Biochemist: What is the target?

Structural biologist: It is the sensory transduction protein LytR from Eubacteriales, possibly just one domain. The site combines an exposed strand with a neighbouring helical stretch.

Biochemist: The target sequence is: MLFEKAGTYLNLTNQSFSFSYRRVRYSLKFDEILYLEKRGRQAIIHTKKMKYQSNMNLNEIWEKLDERMFAAVHGSFIVNLKHVHSVSSGMVMLTDGTELGVTRGYRKELTKKHIAFVQGGM

The starting minibinder is: EEEEEADLVIESDEDGNIEITFTTRMRRRGNTYPYRYSFRFDRRRGSGGSSREELRLLLRLVDILQDAVDEVEEEAEEQQ

Here is the predicted structure of the unmutated complex.
């Protein structure tokens, strides 16, 4: 039982996201991703080290992410729940100090997923 | 009574502890009266039986407080 929960948590964080930009293929572990940002018809993937650009838009990227570890918070932002520090009615703060706006329609789902990740991923 | 504001803040730490802060502000006769309620849920409770009940209670509390925030915001918008 305890080992099963630990194994599930490690599996969530060790998953990889693959994408392409200008014919170069990239692979990032979910754990490296802080948040994703809409950029026109494309997306920017923010990590602790650098930003990556993807030819996919946020909706296409969402289909490749694990919904237990990621949450949409704004039409323009998807966050990694592992890196969320706090959630308020209008804002989410990440563990690196980044602050992103949260629109009302996403607030309830975000808070539930945040709590579930913190409590259930352990 | 004339004006009501509410906010719900949920914080977590690396150990899985959660703190919930619910604040309201009510204006009456030119004065602002802040009310603040804090709830803390520590993940460290020994074996896991009680943690499941605590999670369910925590989620219900969050639902109630979030509904309160939504009601305050909806009322403010209707006054527009």
């Amino acid at each position: 039982m305890l080992f099963e929960k630990a194994g599930t948590y490690l599996n969530l964080t060790n998953q990889s996201f693959s994408f392409s930009y200008r014919r170069v293929r990239y692979s990032l572990k979910f754990d490296e991703i802080l948040y994703l940002e809409k950029r026109g018809r494309q997306a920017i993937i923010h990590t602790k080290k650098m930003k990556y650009q993807s030819n996919m838009n946020l909706n296409e990227i969402w289909e490749k992410l694990d919904e237990r570890m990621f949450a949409a918070v704004h039409g323009s932002f998807i966050v990694n729940l592992k890196h969320v520090h706090s959630v308020s009615s209008g804002m989410v703060m990440l563990t690196d100090g980044t602050e992103l706006g949260v629109t009302r329609g996403y607030r309830k789902e975000l808070t539930k997923k945040h709590i579930a990740f913190v409590q259930g991923g352990m | 009574e004339e004006e009501e504001e509410a906010d719900l803040v949920i914080e977590s730490d690396e150990d899985g502890n959660i703190e919930i802060t619910f604040t309201t502000r009510m204006r009456r006769r030119g004065n602002t009266y802040p009310y603040r309620y804090s709830f803390r849920f520590d993940r460290r409770r020994g074996s896991g039986g009680s943690s499941r009940e605590e999670l369910r209670l925590l989620l219900r509390l969050v639902d109630i407080l979030q509904d309160a925030v939504d009601e305050v915001e909806e009322e403010a918008e209707e006054q527009q």

How do they meet?

Structural biologist: The binder has 80 residues, so higher numbers always belong to the target. Its first strand pairs with His85 to Ser89, while its helix lies along Arg104 to Gln119. All structures and outcomes here are model predictions, and experiments might disagree.

Biochemist: What do L8E and I18E do to the starting design?

Structural biologist: The design ranks far worse, with no reliable pose. Leu8 pairs with Ser89 through its backbone, and Ile18, on the second strand, rests against Ile115, Val118 and Gln119. A charge probably suits that largely greasy patch badly, though either mutation could be responsible.

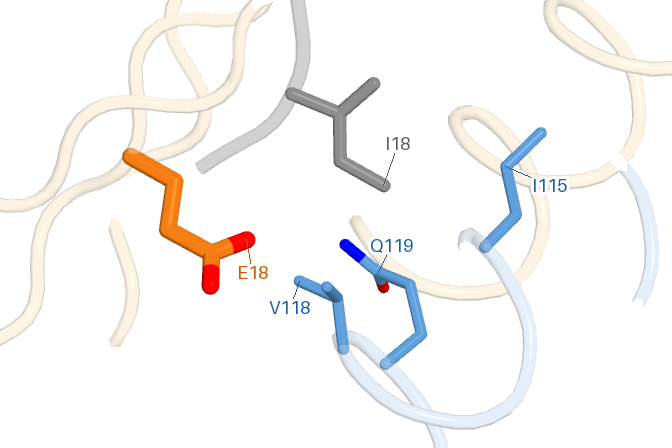
I18E overlaid on the earlier pose near Ile115, Val118 and Gln119, with the old side chain gray, the new orange and target residues blue. In every panel, a dashed line is a polar contact in that particular model; the description keeps to bonds found in a majority of the models.

Biochemist: And L8Y, I10R, S12N and D67F?

Structural biologist: This is a far poorer predicted binder, and its placement is uncertain. Originally Ile10 contacts Thr111 and Ile115, Ser12 hydrogen-bonds to His85 and His114, and Asp67 forms a salt bridge with Lys108. Arginine may fit the nonpolar spot poorly, and phenylalanine cannot keep that bridge.

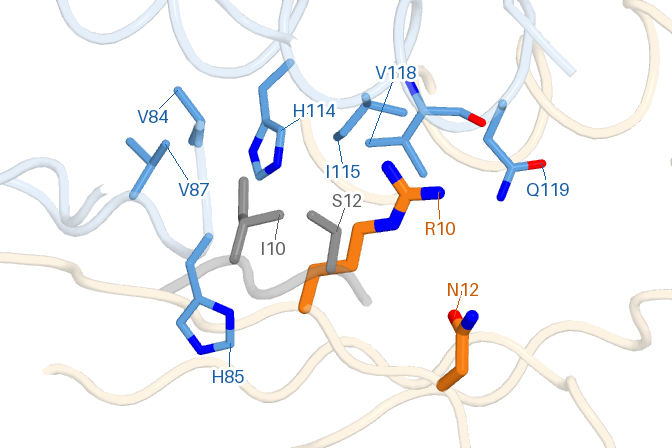
I10R and S12N overlaid on the earlier pose, near His85, Val87, His114 and Ile115.

Biochemist: What about I10Q with E11L?

Structural biologist: It ranks far worse, again without a dependable pose. Glutamine puts a polar group where Ile10 meets Ile115, a plausible cost, but Glu11, which lies against Ser86, changes too.

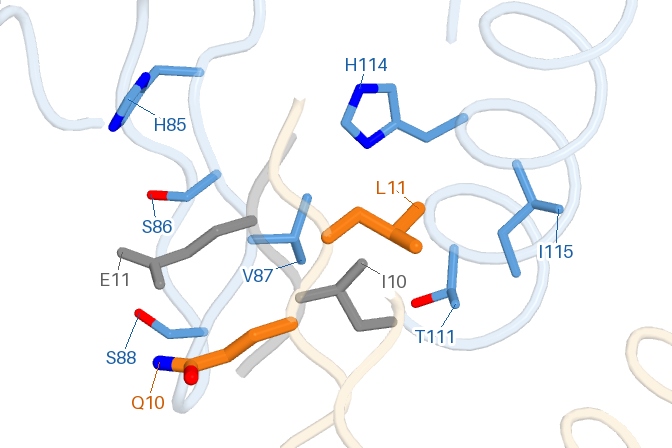
I10Q and E11L with Ser86, Val87, Thr111 and Ile115.

Biochemist: How do I18V, L59Y, E73N and E77G fare?

Structural biologist: The ranking is essentially unchanged, so we keep the start. Val18 retains only Gln119, and the helix loses the salt bridges from positions 73 and 77 to Arg104 and Arg107. Tyr59 reaches Lys112 as well as Ile115, and new backbone hydrogen bonds to Gln119 may compensate.

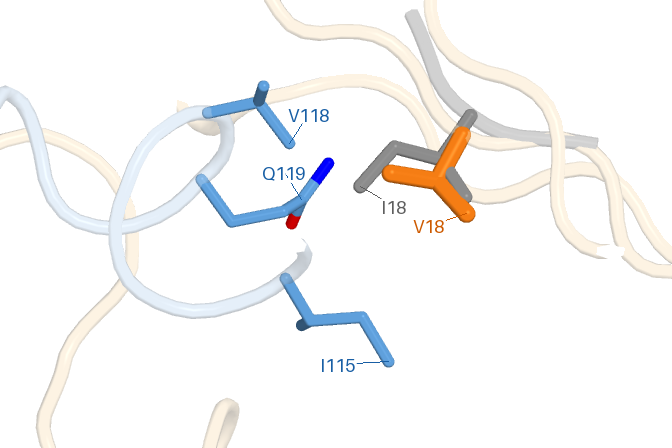
I18V beside Ile115, Val118 and Gln119.

Biochemist: What does D70E do alone?

Structural biologist: It ranks better and becomes the current lead. Asp70's salt bridge to Arg107 gives way to a glutamate that only grazes Arg107 and Lys108, so the local contacts don't explain the gain. Nearby, Gln66 picks up a hydrogen bond to Thr111, which may contribute.

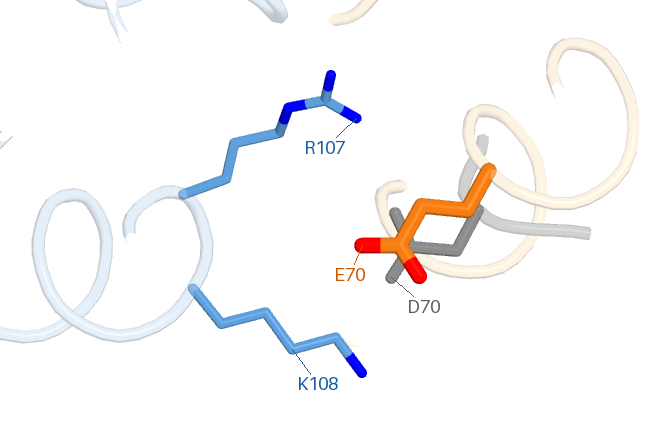
D70E beside Arg107 and Lys108.

Biochemist: Next come D7Q, L8Q, G16Q and R43Y.

Structural biologist: They give a far poorer predicted binder with no trustworthy pose. In the current lead, Asp7 and Leu8 hold Ser89, Gly16's backbone bonds to Gln119, and the loop residue Arg43 hardly reaches the target. Disturbing the strand's end or crowding the glycine position could each be costly.

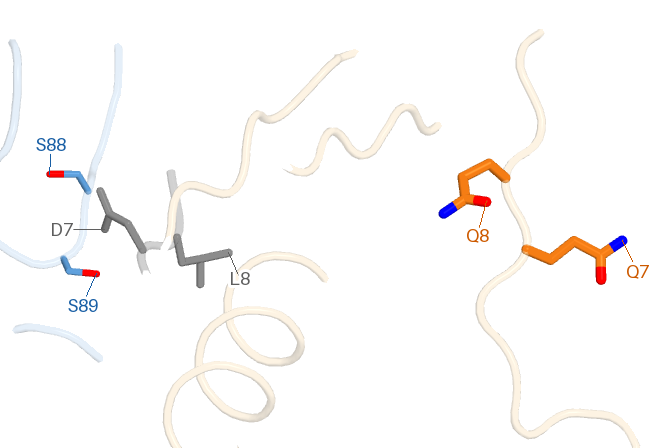
L8Q and D7Q overlaid on the earlier pose beside Ser88 and Ser89.

Biochemist: And D7P, E11Q, Q66G and D67E?

Structural biologist: That design ranks far worse and cannot be placed reliably. Proline lacks Asp7's hydrogen-bonding side chain for Ser89, while glycine removes the side chain meeting Lys108 and Thr111 and may loosen the helix. No single mutation can be blamed.

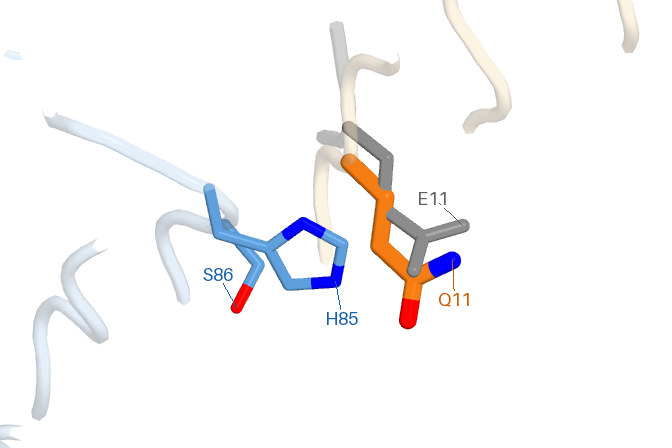
E11Q beside His85 and Ser86.

Biochemist: What happens with just L59N?

Structural biologist: It ranks about level with the current lead, which stays. Leu59 rests on Lys112 and Ile115, whereas asparagine only brushes Ile115. That hydrophobic contact seems dispensable.

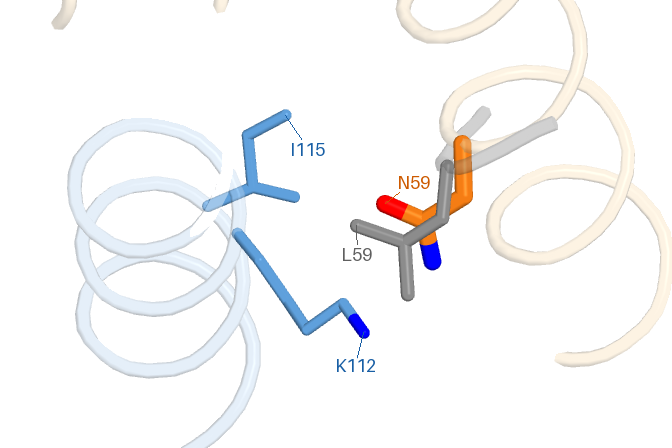
L59N near Lys112 and Ile115.

Biochemist: How about D63R with E73Y?

Structural biologist: The pair ranks far worse. Asp63 loses its salt bridge to Lys108, and Glu73 its bridges to Arg104 and Arg107. Since an earlier design tolerates losing Glu73, I suspect the arginine facing a positive surface, or tyrosine's bulk.

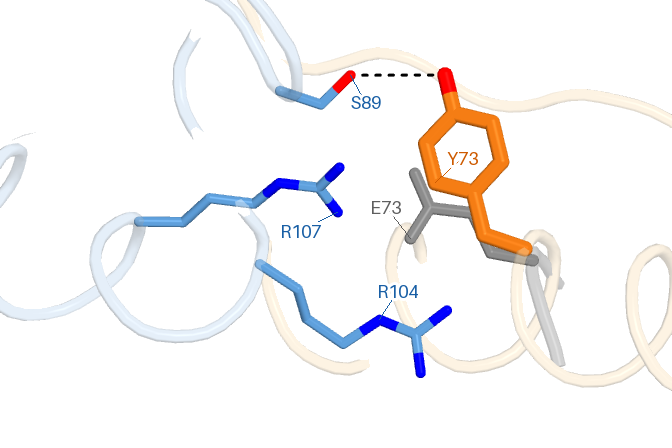
E73Y with Arg104 and Arg107.

Biochemist: And V9D with V62T?

Structural biologist: Together they make a far poorer predicted binder. Val9 lies against Ser88, but aspartate, a weak strand former, makes only glancing contact. Thr62 still meets Thr111 and Ile115, though its hydroxyl may suit that patch less than valine's methyl.

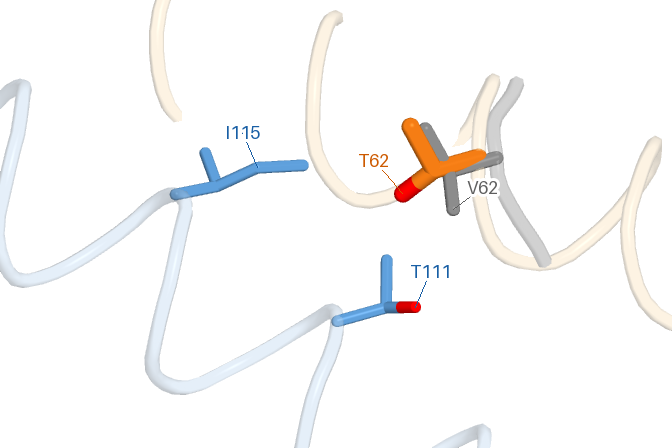
V62T against Thr111 and Ile115.

Biochemist: What comes of I10V and E74D?

Structural biologist: This design ranks better and takes over as the current lead. Val10 keeps isoleucine's backbone pairing with Val87 and its contacts with Thr111 and Ile115. Asp74 forms a salt bridge with Arg104, which Glu74 scarcely reaches, and Glu70 now leans on that arginine too. These additions may outweigh Leu8's lost backbone bond to Ser89, but neither mutation is isolated.

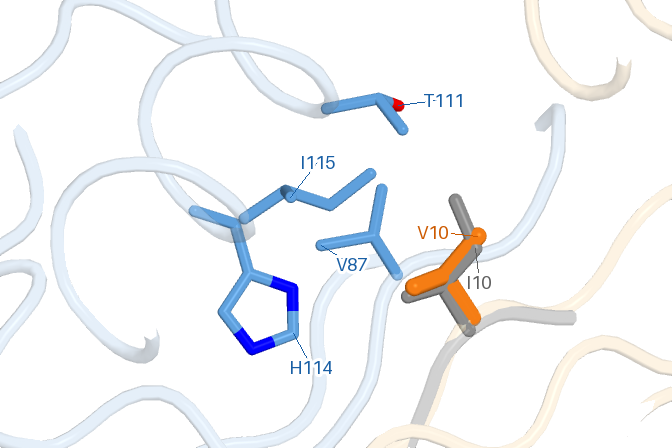
I10V with Val87, Thr111, His114 and Ile115.

Biochemist: Then Q66L and E73D?

Structural biologist: The design ranks worse. Leu66 trades the hydrogen bond to Thr111 for packing along Arg107, Lys108 and Thr111. The shorter Asp73 bridges to Arg107 but no longer Arg104, and Glu70 also leaves Arg104, so a looser hold there may be the cost.

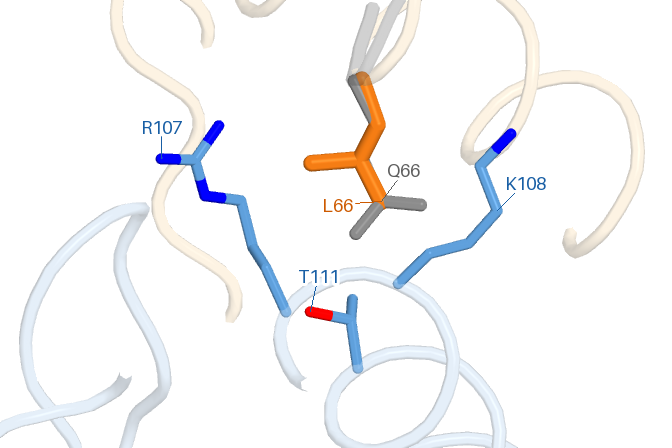
Q66L beside Arg107, Lys108 and Thr111.

Biochemist: What does D7K do?

Structural biologist: It yields a poorer predicted binder. Asp7 hydrogen-bonds to Ser89's backbone and side chain, while lysine barely reaches it. With only one mutation, this suggests that a short hydrogen-bond acceptor suits the position.

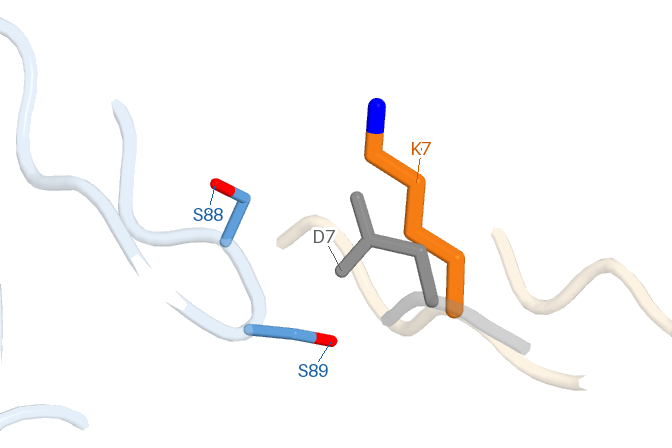
D7K beside Ser88 and Ser89.

Biochemist: And V9F with E73Q?

Structural biologist: They rank worse. Phe9 covers Ser86 as well as Ser88, while Gln73 replaces the salt bridges to Arg104 and Arg107 with a hydrogen bond to Arg107. The larger contact brings no net gain, and either mutation could be the cause.

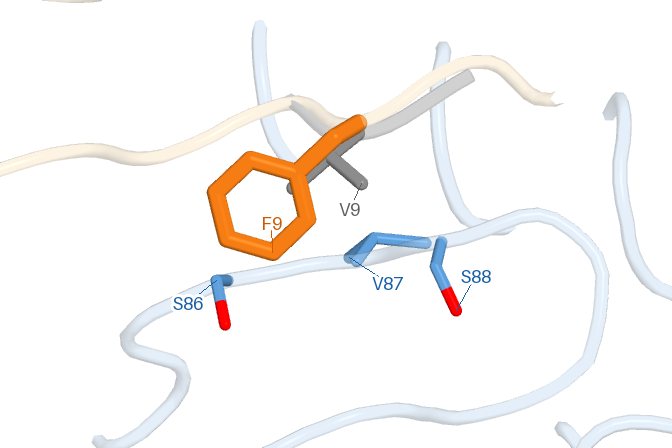
V9F over Ser86, Val87 and Ser88.

Biochemist: How do I18V, R43P, Q66S and D67R compare?

Structural biologist: That design ranks worse than the current lead. Val18 loses Ile115, Pro43 makes no lasting contact, and Ser66 gives up the hydrogen bond to Thr111. Arg67 forfeits the salt bridge to Lys108 and may repel it.

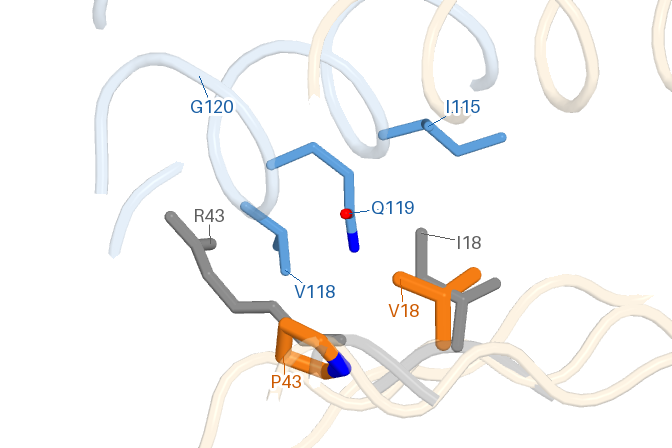
I18V and R43P near Ile115, Val118, Gln119 and Gly120.

Biochemist: What about I18L, E54Q, L59N and Q66L?

Structural biologist: The result is a better predicted binder and the new current lead. Leu18 keeps Ile115, Val118 and Gln119, while Gln54 hydrogen-bonds to Gln119, where glutamate makes no stable contact. Asn59 shifts from Ile115 to Lys112, and Leu66 swaps the Thr111 bond for contact with Arg107 and Lys108. Leu8 regains Ser89, and Phe41's backbone bonds to Gln119. A firmer hold on Gln119 may help, but no one mutation earns the credit.

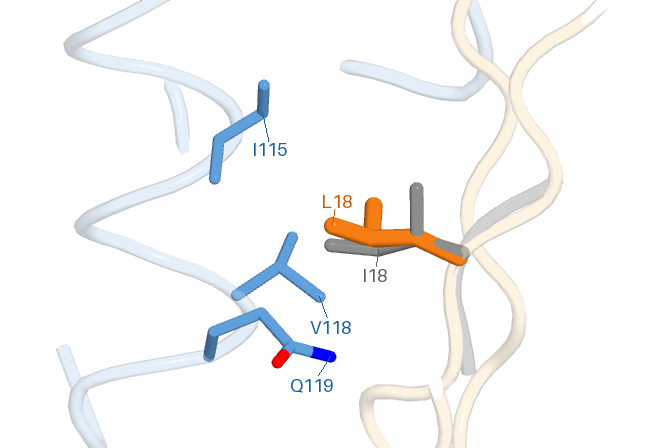
I18L against Ile115, Val118 and Gln119.

Biochemist: And S12L?

Structural biologist: It ranks worse. Ser12 hydrogen-bonds to His85 and His114, whereas leucine keeps only the contact with Val118. Gly16, Leu18 and Phe41 also lose Gln119, suggesting that the larger side chain pushes this corner apart.

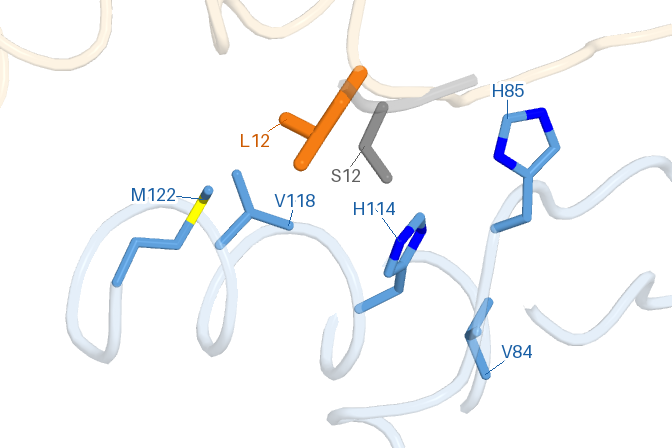
S12L near His85, His114 and Val118.

Biochemist: Which design is best overall?

Structural biologist: The one carrying I10V, I18L, E54Q, L59N, Q66L, D70E and E74D. It ranks far better than the start, and its interface is predicted with confidence.

Its sequence is: EEEEEADLVVESDEDGNLEITFTTRMRRRGNTYPYRYSFRFDRRRGSGGSSREQLRLLNRLVDILLDAVEEVEDEAEEQQ

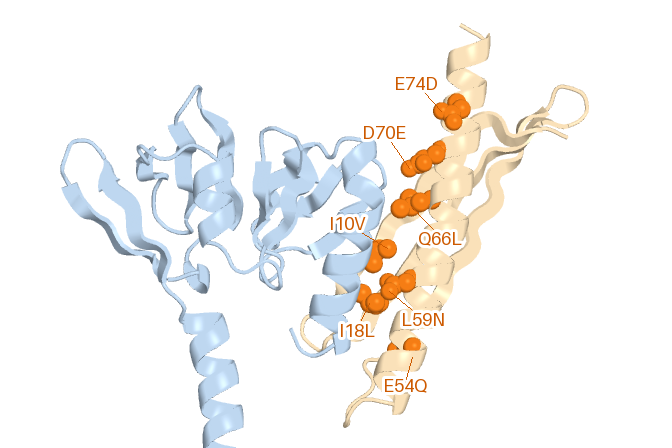
The final complex, with the target pale blue, the binder pale orange and side chains that differ from the start as orange spheres.

Biochemist: So what does this target want from a binder?

Structural biologist: The predictions favor a strand paired along His85 to Ser89, with Asp7 and the small, polar Ser12 securing its ends. Those two have the clearest support, from single mutations. Combined mutations suggest valine at 9 and aliphatic side chains at 10, 18 and 62, around Thr111, Ile115 and Val118. Gln54 offers Gln119 a hydrogen bond, position 59 is tolerant, and 66 can be glutamine or leucine.

Along the helix, they favor acids at 63, 67, 70, 73 and 74 facing Arg104, Arg107, Lys108 and Lys112, although not every salt bridge is essential. Avoid lysine at 7 and bulk at 12, and be wary of polar groups in the hydrophobic patch or positive charges opposite the target's basic residues.